Target, a DUF3846 domain-containing protein from Actinomadura: MMDRKALVLTHTGQLSQLQLPDQGPGDVVGRAIREAIECAYFEVVRLTDAWDMWLDEEGLFSKPLNLYATALGYQYGRIYHPLRGAVLFATADAHGDTLGLTPDQAAALRAQLTGLEIFPPVSVAS

Starting antibody Fv, each chain numbered sequentially: VH: EVQLVQSGAEVKKPGESLKISCKGSGYRFTSRGIHWVRQAPGQRLEWMGSINTYDGEPAYNQKFKDRFVFSLDTSVSTAYLQISSLKAEDTAVYYCARSELLAFDYWGQGTTVTVSS VL: DIQMTQSPSSVSASVGDRVTITCSASQGIESALNWYQQKPGKAPKLLIYHADYLQSGVPSRFSGSGSGTDFTLTISSLQPEDFATYYCQYLRRTSGTFGGGTKLEIK

In silico complex, binder last:
């Protein structure tokens, strides 16, 4: 049974854990993601084979800069413009279905984020 | 390589219906929205609406909320545009396009629809 | 609904010329404005997104500017392959409008 955990990174640099719901009717996973990053419509940036980064499709028009997500996206060469609002990290299977991060994937992502040379640094919430 | 490949040209009579397909490849299909754009001969581009490829929820331009239906089959990475009760003024090229942060970074080749008696 | 007014409707110019095309929104749209190039019989191609970001693979002679209601696309030194129709676009997930287009022709 795969762990159903995602990481959420706010524009203020707070990194927290979220339990994704099991797949179910009415797109419960998509609703949980939209609620976690506070958006009506989302988009996904594939940072690596291990990490998908979910973001507000409309965030550029209304949300504060997320310097941490922007720096990470630039670091992996996936974006060339600012990202805004909170982002959510998860992974996917070979069919593209959303999965929670494994412990190794989550640990590697936390290390990347806390290692960014941005002040104040990313803080891991309890 | 990202590609959107549309179904072939259609010649129809008024009152018939048709369904245009748009198959995406080279990216995770459910990661980006699909939009539909119409261009009548010699006319400007017209935005028809969008479909959220993750949950299948459509949004229509008010002009196109009747007779036009967007749908998906995510198992084959394909979006569909269905037009019912065809009229002569539906004669146009229909494009699908992928949205990245609300810009159309990749377009299908277009499907020419001709409606005549 | 937001209306997009694009001008001029056509421009006649020579290779090497500087060309400016304008687009005006009927109300403020912040930076939600894209520019596309379309050649006859082909799908449009994205040039500029969110008013002033250059799309990957587009030559640097293309640039965009503006915010709010007034936007411009500039081609600093026309090349033979730039003769096409250009469209501006306002877009949100639930609403969108293209400008009327600007046909750029060889003089």
């Amino acid at each position: 049974m795969m762990d159903r955990k995602a990481l959420v990174l706010t524009h203020t640099g707070q990194l927290s854990q979220l339990q994704l719901p099991d797949q179910g009717p009415g797109d419960v996973v998509g609703r949980a993601i939209r609620e976690a990053i506070e958006c009506a419509y989302f988009e996904v940036v594939r940072l690596t084979d291990a990490w998908d980064m979910w973001l507000d499709e409309e965030g550029l028009f209304s949300k504060p800069l997320n310097l941490y997500a922007t720096a990470l996206g630039y670091q992996y060469g996936r974006i060339y413009h600012p990202l805004r609002g909170a982002v959510l990290f998860a992974t996917a299977d070979a069919h593209g279905d959303t999965l929670g991060l494994t412990p190794d994937q989550a640990a590697a992502l936390r290390a990347q984020l806390t290692g960014l040379e941005i002040f104040p640094p990313v803080s891991v919430a309890s | 390589e990202v590609q959107l490949v549309q179904s072939g040209a259609e010649v129809k009579k008024p009152g018939e219906s048709l369904k245009i397909s748009c198959k995406g490849s080279g990216y995770r299909f459910t990661s980006r929205g699909i939009h539909w754009v119409r261009q009548a001969p010699g006319q400007r581009l017209e935005w028809m609406g969008s479909i959220n490829t993750y949950d299948g929820e459509p949004a229509y331009n008010q002009k196109f909320k009747d007779r036009f239906v967007f749908s998906l089959d995510t198992s084959v990475s394909t979006a569909y545009l269905q037009i019912s009760s065809l009229k002569a003024e539906d004669t146009a090229v229909y494009y699908c396009a992928r949205s990245e942060l609300l810009a159309f970074d990749y377009w299908g080749q277009g499907t020419t629809v001709t409606v005549s008696s | 609904d937001i209306q997009m007014t694009q001008s001029p409707s056509s421009v006649s110019a020579s290779v090497g010329d500087r060309v400016t095309i304008t687009c005006s929104a009927s109300q403020g749209i912040e930076s939600a404005l894209n520019w596309y190039q379309q050649k006859p019989g082909k799908a449009p191609k994205l040039l500029i997104y969110h008013a002033d970001y250059l799309q990957s693979g587009v030559p640097s002679r293309f640039s965009g500017s503006g915010s709010g209601t007034d936007f411009t696309l500039t081609i600093s030194s026309l090349q033979p392959e730039d003769f096409a129709t250009y469209y501006c676009q306002y877009l949100r997930r639930t609403s969108g409008t293209f400008g009327g287009g600007t046909k750029l022709e060889i003089k």

All structures and binding effects described here were computed rather than measured.

## Variant 1: heavy position 32

Heavy Arg32Leu replaced a CDR-H1 arginine that formed a salt bridge with target Glu43 and a hydrogen bond to the target's Val44 backbone. The mutation likely made a far better binder than the starting design, and was kept. Leucine retained only the packing on Glu43, while light Tyr49 gained a hydrogen bond to target His81 and light Arg93 a backbone hydrogen bond to target Glu58. These shifts hardly explain so large a gain.

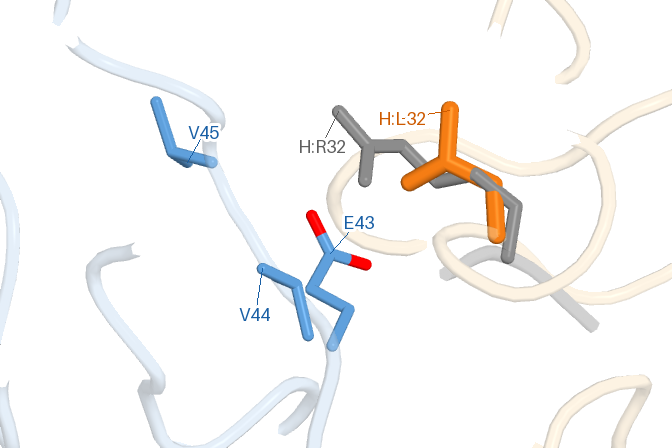
Heavy Arg32Leu beside target Glu43, Val44 and Val45, with the old side chain gray, the new one orange and target residues blue. Throughout, dashed lines are the polar contacts of just the one model drawn; the text counts only contacts that most of the models share.

## Variant 2: heavy positions 28 and 100

Heavy Arg28Met and Glu100Asp came together. Arg28 had formed a salt bridge with target Asp52 near the like-charged target Arg46, and Glu100 had sat near target Glu43. With both applied, binding was presumably much reduced. No reliable complex could be modelled, and neither mutation could be singled out.

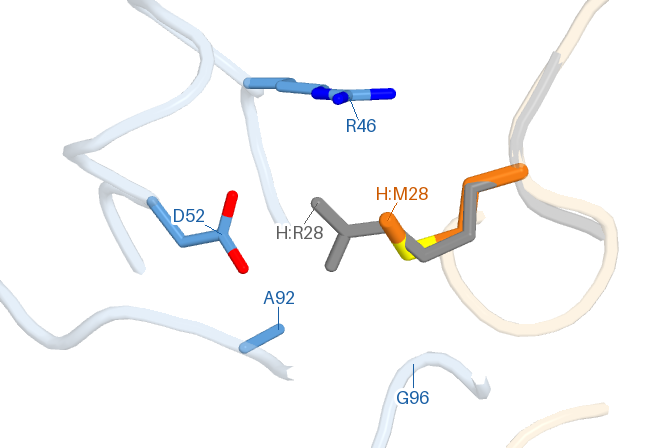
Heavy Arg28Met, laid onto the earlier design's pose, with target Arg46, Asp52, Ala92 and Gly96.

## Variant 3: heavy position 28

Heavy Arg28Ile changed the partner of target Asp52 alone. Predicted binding was far weaker than that of the best design so far. The variant's placement was uncertain, but isoleucine cannot form a salt bridge, which suggested that the charge pair mattered.

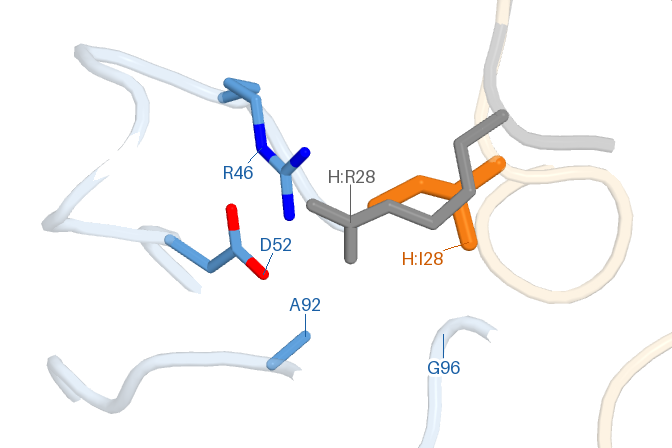
Heavy Arg28Ile with target Arg46, Asp52, Ala92 and Gly96.

## Variant 4: heavy positions 55 and 101

Heavy Asp55Val was paired with heavy Leu101Ile. In CDR-H2, Asp55 had lain against target Asp27 and formed a salt bridge with target Arg34. In CDR-H3, Leu101 had touched target Glu43, Glu57 and His81, its backbone hydrogen-bonding to Glu43. Against the best design so far, the pair was predicted to be far weaker. It gave no dependable pose to show why.

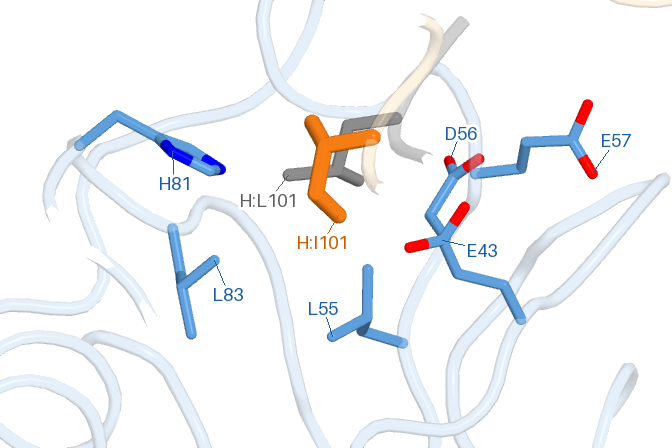
Heavy Leu101Ile with target Glu43, Glu57, His81 and Leu83.

## Variant 5: heavy 52 and light 93

Heavy Asn52Arg and light Arg93Asn were combined. Asn52 had only grazed target Arg34, while Arg93, in CDR-L3, had packed on target Tyr41 and formed a salt bridge with target Glu57. The result was likely a far poorer binder than the best design so far. Arg52 brought positive charge near Arg34, which lost its salt bridge with heavy Asp55, and Asn93 offered Glu57 only a hydrogen bond. Either change in charge could have been costly.

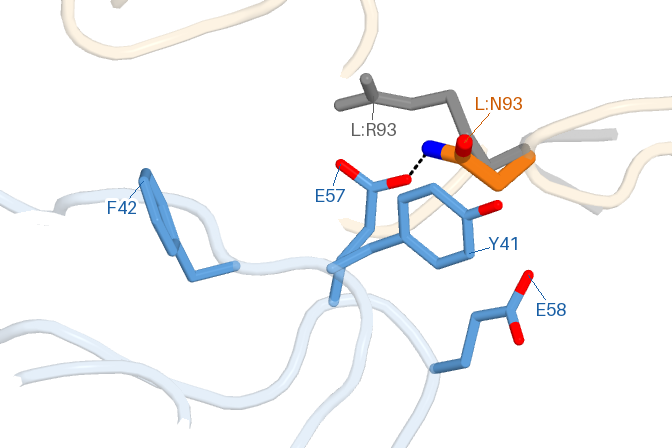
Light Arg93Asn with target Tyr41, Phe42, Glu57 and Glu58.

## Variant 6: heavy position 55

Heavy Asp55Thr replaced the aspartate beside target Asp27 and Arg34. With it applied, binding presumably fell sharply, and no trustworthy pose emerged. Like valine earlier, threonine is uncharged and branches next to the backbone, so either the lost charge or the shape may have been responsible.

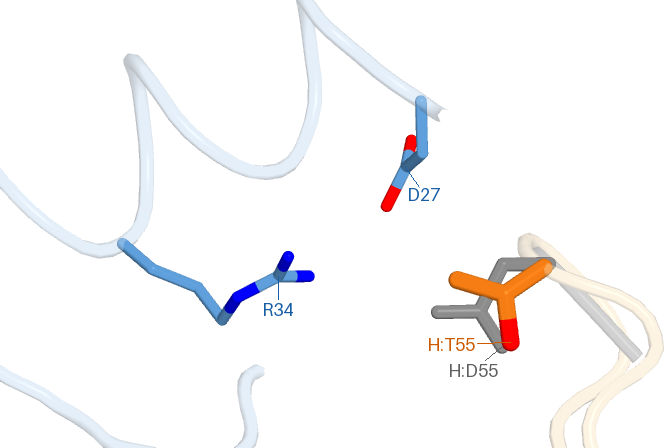
Heavy Asp55Thr with target Asp27 and Arg34.

## Variant 7: heavy position 54

Heavy Tyr54Ile removed a CDR-H2 ring that packed on target Asp27, Phe42 and Trp54 and hydrogen-bonded to target Thr98. Modelled binding was far weaker than that of the best design so far. Isoleucine still touched Phe42 and Trp54 but lost Asp27 and Thr98. The site probably needed tyrosine's reach and flat face as well as its hydrophobicity.

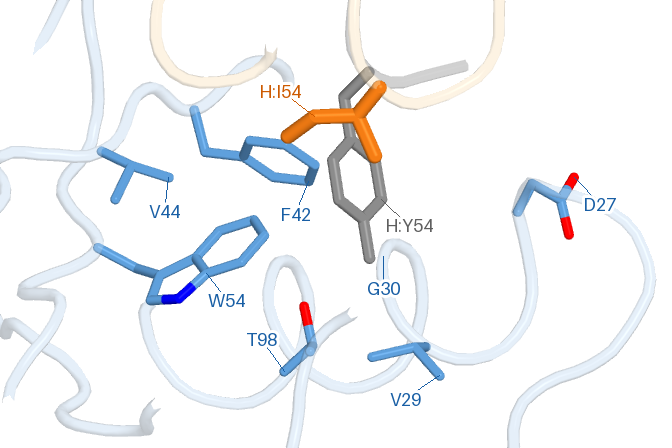
Heavy Tyr54Ile with target Asp27, Phe42, Trp54 and Thr98.

## Variant 8: heavy 100 and light 31

Heavy Glu100Phe came with light Ser31Val. Glu100 had faced the like charge of target Glu43, and Ser31, in CDR-L1, had just brushed target Leu60. Compared with the best design so far, the pair was predicted to be far stronger, and both mutations were kept. Phe100 packed on target Glu43, Val45 and Ile79, while Val31 remained marginal. Trading repulsion for hydrophobic packing was a plausible cause, though neither mutation was tested alone. The gain came despite heavy Asp55 losing its salt bridge with target Arg34.

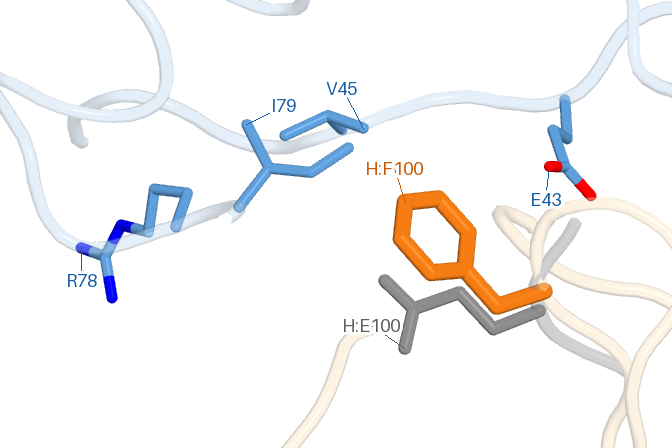
Heavy Glu100Phe with target Glu43, Val45, Arg78 and Ile79.

## Variant 9: heavy position 101

Heavy Leu101Ile was now tried alone, on a leucine that packed on target His81 and Leu83 and hydrogen-bonded through its backbone to target Glu43. The variant was likely on par with the best design so far, and was not kept. Isoleucine lost only Leu83 from these contacts. This tolerance pointed to Asp55Val as the trouble in variant 4, although the background had since changed.

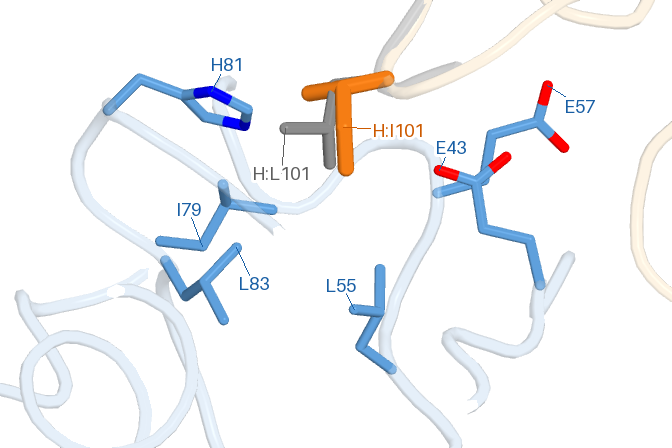
Heavy Leu101Ile with target Glu43, Ile79, His81 and Leu83.

## Variant 10: heavy position 101

Heavy Leu101His put a polar ring at the same site by target Glu43, His81 and Leu83. Binding was presumably maintained, and leucine stayed. Histidine kept the backbone bond and the His81 packing, and added a hydrogen bond to Glu43. The position apparently did not require a hydrophobic side chain.

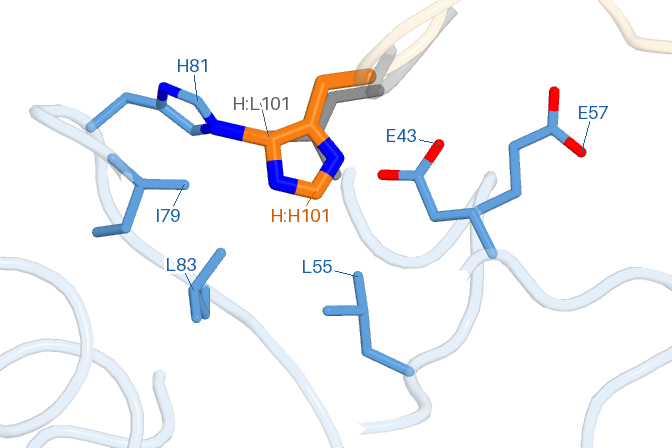
Heavy Leu101His with target Glu43, Ile79, His81 and Leu83.

## Variant 11: heavy 101 and light 30

Heavy Leu101Ser, again beside target His81, was joined by light Glu30Lys. Glu30, in CDR-L1, had packed on target Phe61 and hydrogen-bonded to target Ser62. Predicted binding was stronger than that of the best design so far, and both mutations were carried forward. Ser101 hydrogen-bonded to His81, which heavy Phe100 now also touched, and Lys30 bonded to the Phe61 backbone. A smaller residue at 101 may have made room, or removing a negative charge may have suited this acidic target.

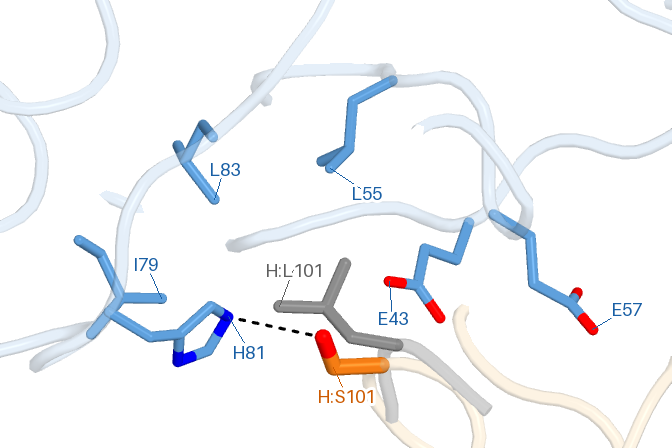
Heavy Leu101Ser with target Glu43, Ile79, His81 and Leu83.

## Variant 12: light position 30

Light Lys30Leu replaced the lysine that packed on target Phe61 and bonded to its backbone. Set against the best design so far, it was computed to be equivalent, and lysine stayed. Leucine kept just the packing, so neither the hydrogen bond nor the positive charge seemed essential.

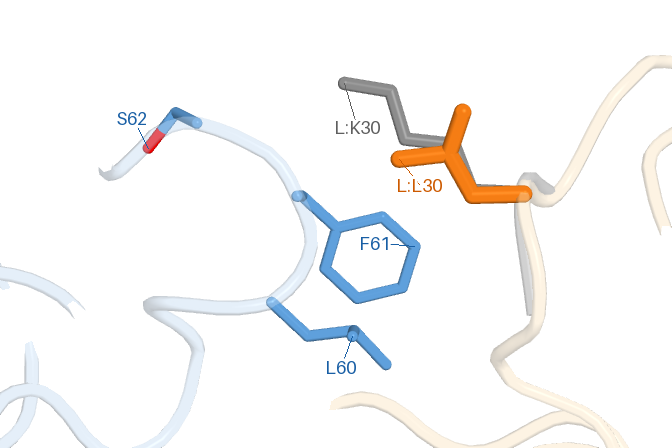
Light Lys30Leu with target Leu60, Phe61 and Ser62.

## Variant 13: light position 49

Light Tyr49Pro changed a framework residue that packed on and hydrogen-bonded to target His81. It likely made a poorer binder than the best design so far. Proline touched target Tyr80 instead, and contacts shifted as far away as CDR-H2. Losing His81 may have mattered, as may proline's constraint on the backbone.

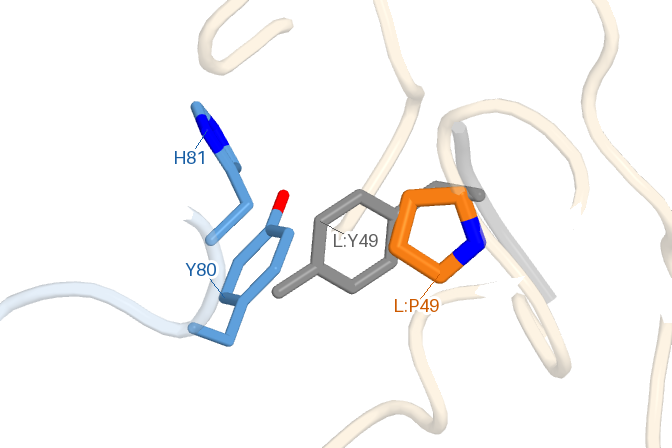
Light Tyr49Pro with target Tyr80 and His81.

## Variant 14: heavy 28 and light 49

Heavy Arg28Trp and light Tyr49Arg replaced the partners of target Asp52 and His81, respectively. With both applied, binding was presumably reduced. Trp28 packed on target Arg46 and Gly96 without a salt bridge, and Arg49 touched His81 without a hydrogen bond. Both losses echoed earlier variants, but their shares could not be separated.

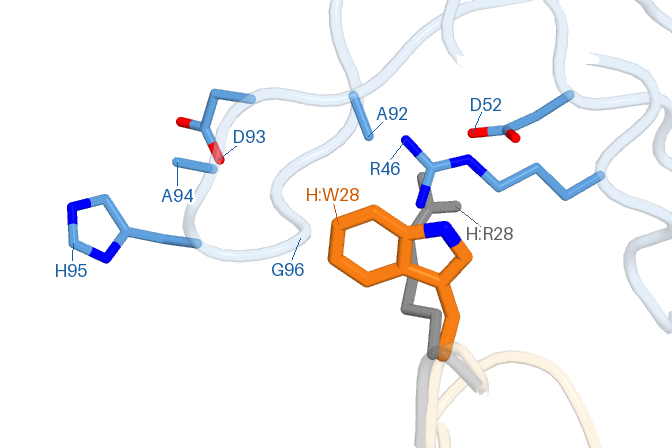
Heavy Arg28Trp with target Arg46, Asp52, Ala92 and Gly96.

## Variant 15: heavy position 102

Heavy Leu102Ile reshaped a CDR-H3 side chain that packed on target Glu57, Glu58, Leu60 and Phe61. Modelled binding was on par with that of the best design so far, and leucine stayed. Isoleucine touched only Glu58 and Phe61, which apparently sufficed.

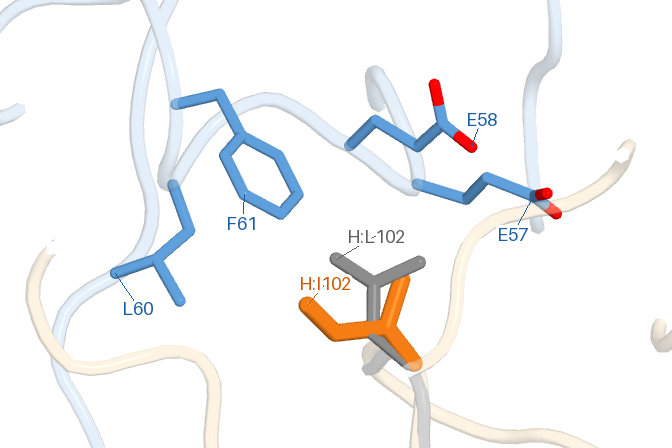
Heavy Leu102Ile with target Glu57, Glu58, Leu60 and Phe61.

## Variant 16: heavy position 102

Heavy Leu102Val shortened the same side chain, which lay against target Glu57, Glu58, Leu60 and Phe61. Relative to the best design so far it was predicted to be equivalent, and it was not adopted. Valine kept the same partners as isoleucine, suggesting that a modest aliphatic group was enough.

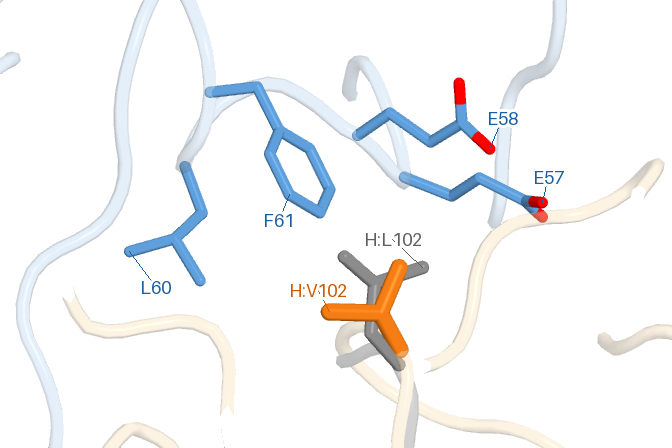
Heavy Leu102Val with target Glu57, Glu58, Leu60 and Phe61.

## Variant 17: heavy position 31

Heavy Ser31Arg enlarged a CDR-H1 residue that packed on target Val44 and shared a backbone-to-backbone hydrogen bond with it. The variant was likely level with the best design so far, and serine stayed. Arginine kept those contacts, reached target Trp54 and hydrogen-bonded to target Thr98 and the Gly96 backbone. Heavy Tyr54 lost its own bond to Thr98, so gains and losses may have cancelled.

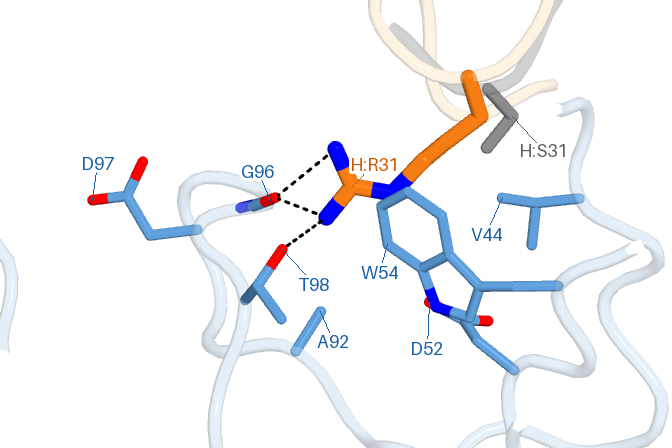
Heavy Ser31Arg with target Val44, Trp54, Gly96 and Thr98.

## The best design and what the predictions favored

Variant 11 was the best overall, carrying heavy Arg32Leu, Glu100Phe and Leu101Ser with light Glu30Lys and Ser31Val. Its interface was modelled with confidence, and its predicted binding was far stronger than the starting design's.

Final sequences: VH: EVQLVQSGAEVKKPGESLKISCKGSGYRFTSLGIHWVRQAPGQRLEWMGSINTYDGEPAYNQKFKDRFVFSLDTSVSTAYLQISSLKAEDTAVYYCARSFSLAFDYWGQGTTVTVSS VL: DIQMTQSPSSVSASVGDRVTITCSASQGIKVALNWYQQKPGKAPKLLIYHADYLQSGVPSRFSGSGSGTDFTLTISSLQPEDFATYYCQYLRRTSGTFGGGTKLEIK

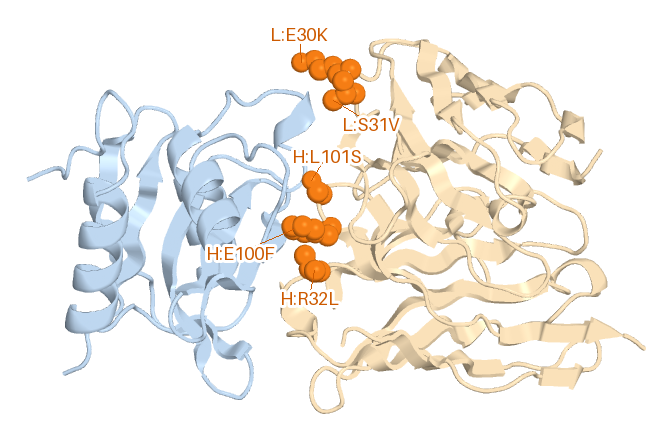
The whole final complex, with the target pale blue, the binder pale orange and side chains that differ from the start as orange spheres.

The predictions favored arginine at heavy 28 opposite target Asp52, aspartate at heavy 55, tyrosine at heavy 54 against target Phe42 and Trp54, and tyrosine at light 49 on target His81. Near target Glu43 they favored uncharged side chains: leucine at heavy 32 and, on evidence from a paired mutation, phenylalanine at heavy 100, reaching target Val45 and Ile79.

Heavy 31 and 101, which bonded to the target through their backbones, accepted varied side chains. Against target Phe61, leucine, isoleucine or valine served at heavy 102, and lysine or leucine at light 30.

The predictions argued against hydrophobic replacements at heavy 28, isoleucine at heavy 54, valine or threonine at heavy 55, and proline at light 49. They also disfavored placing arginine near target Arg34 while removing the light Arg93 salt bridge to target Glu57.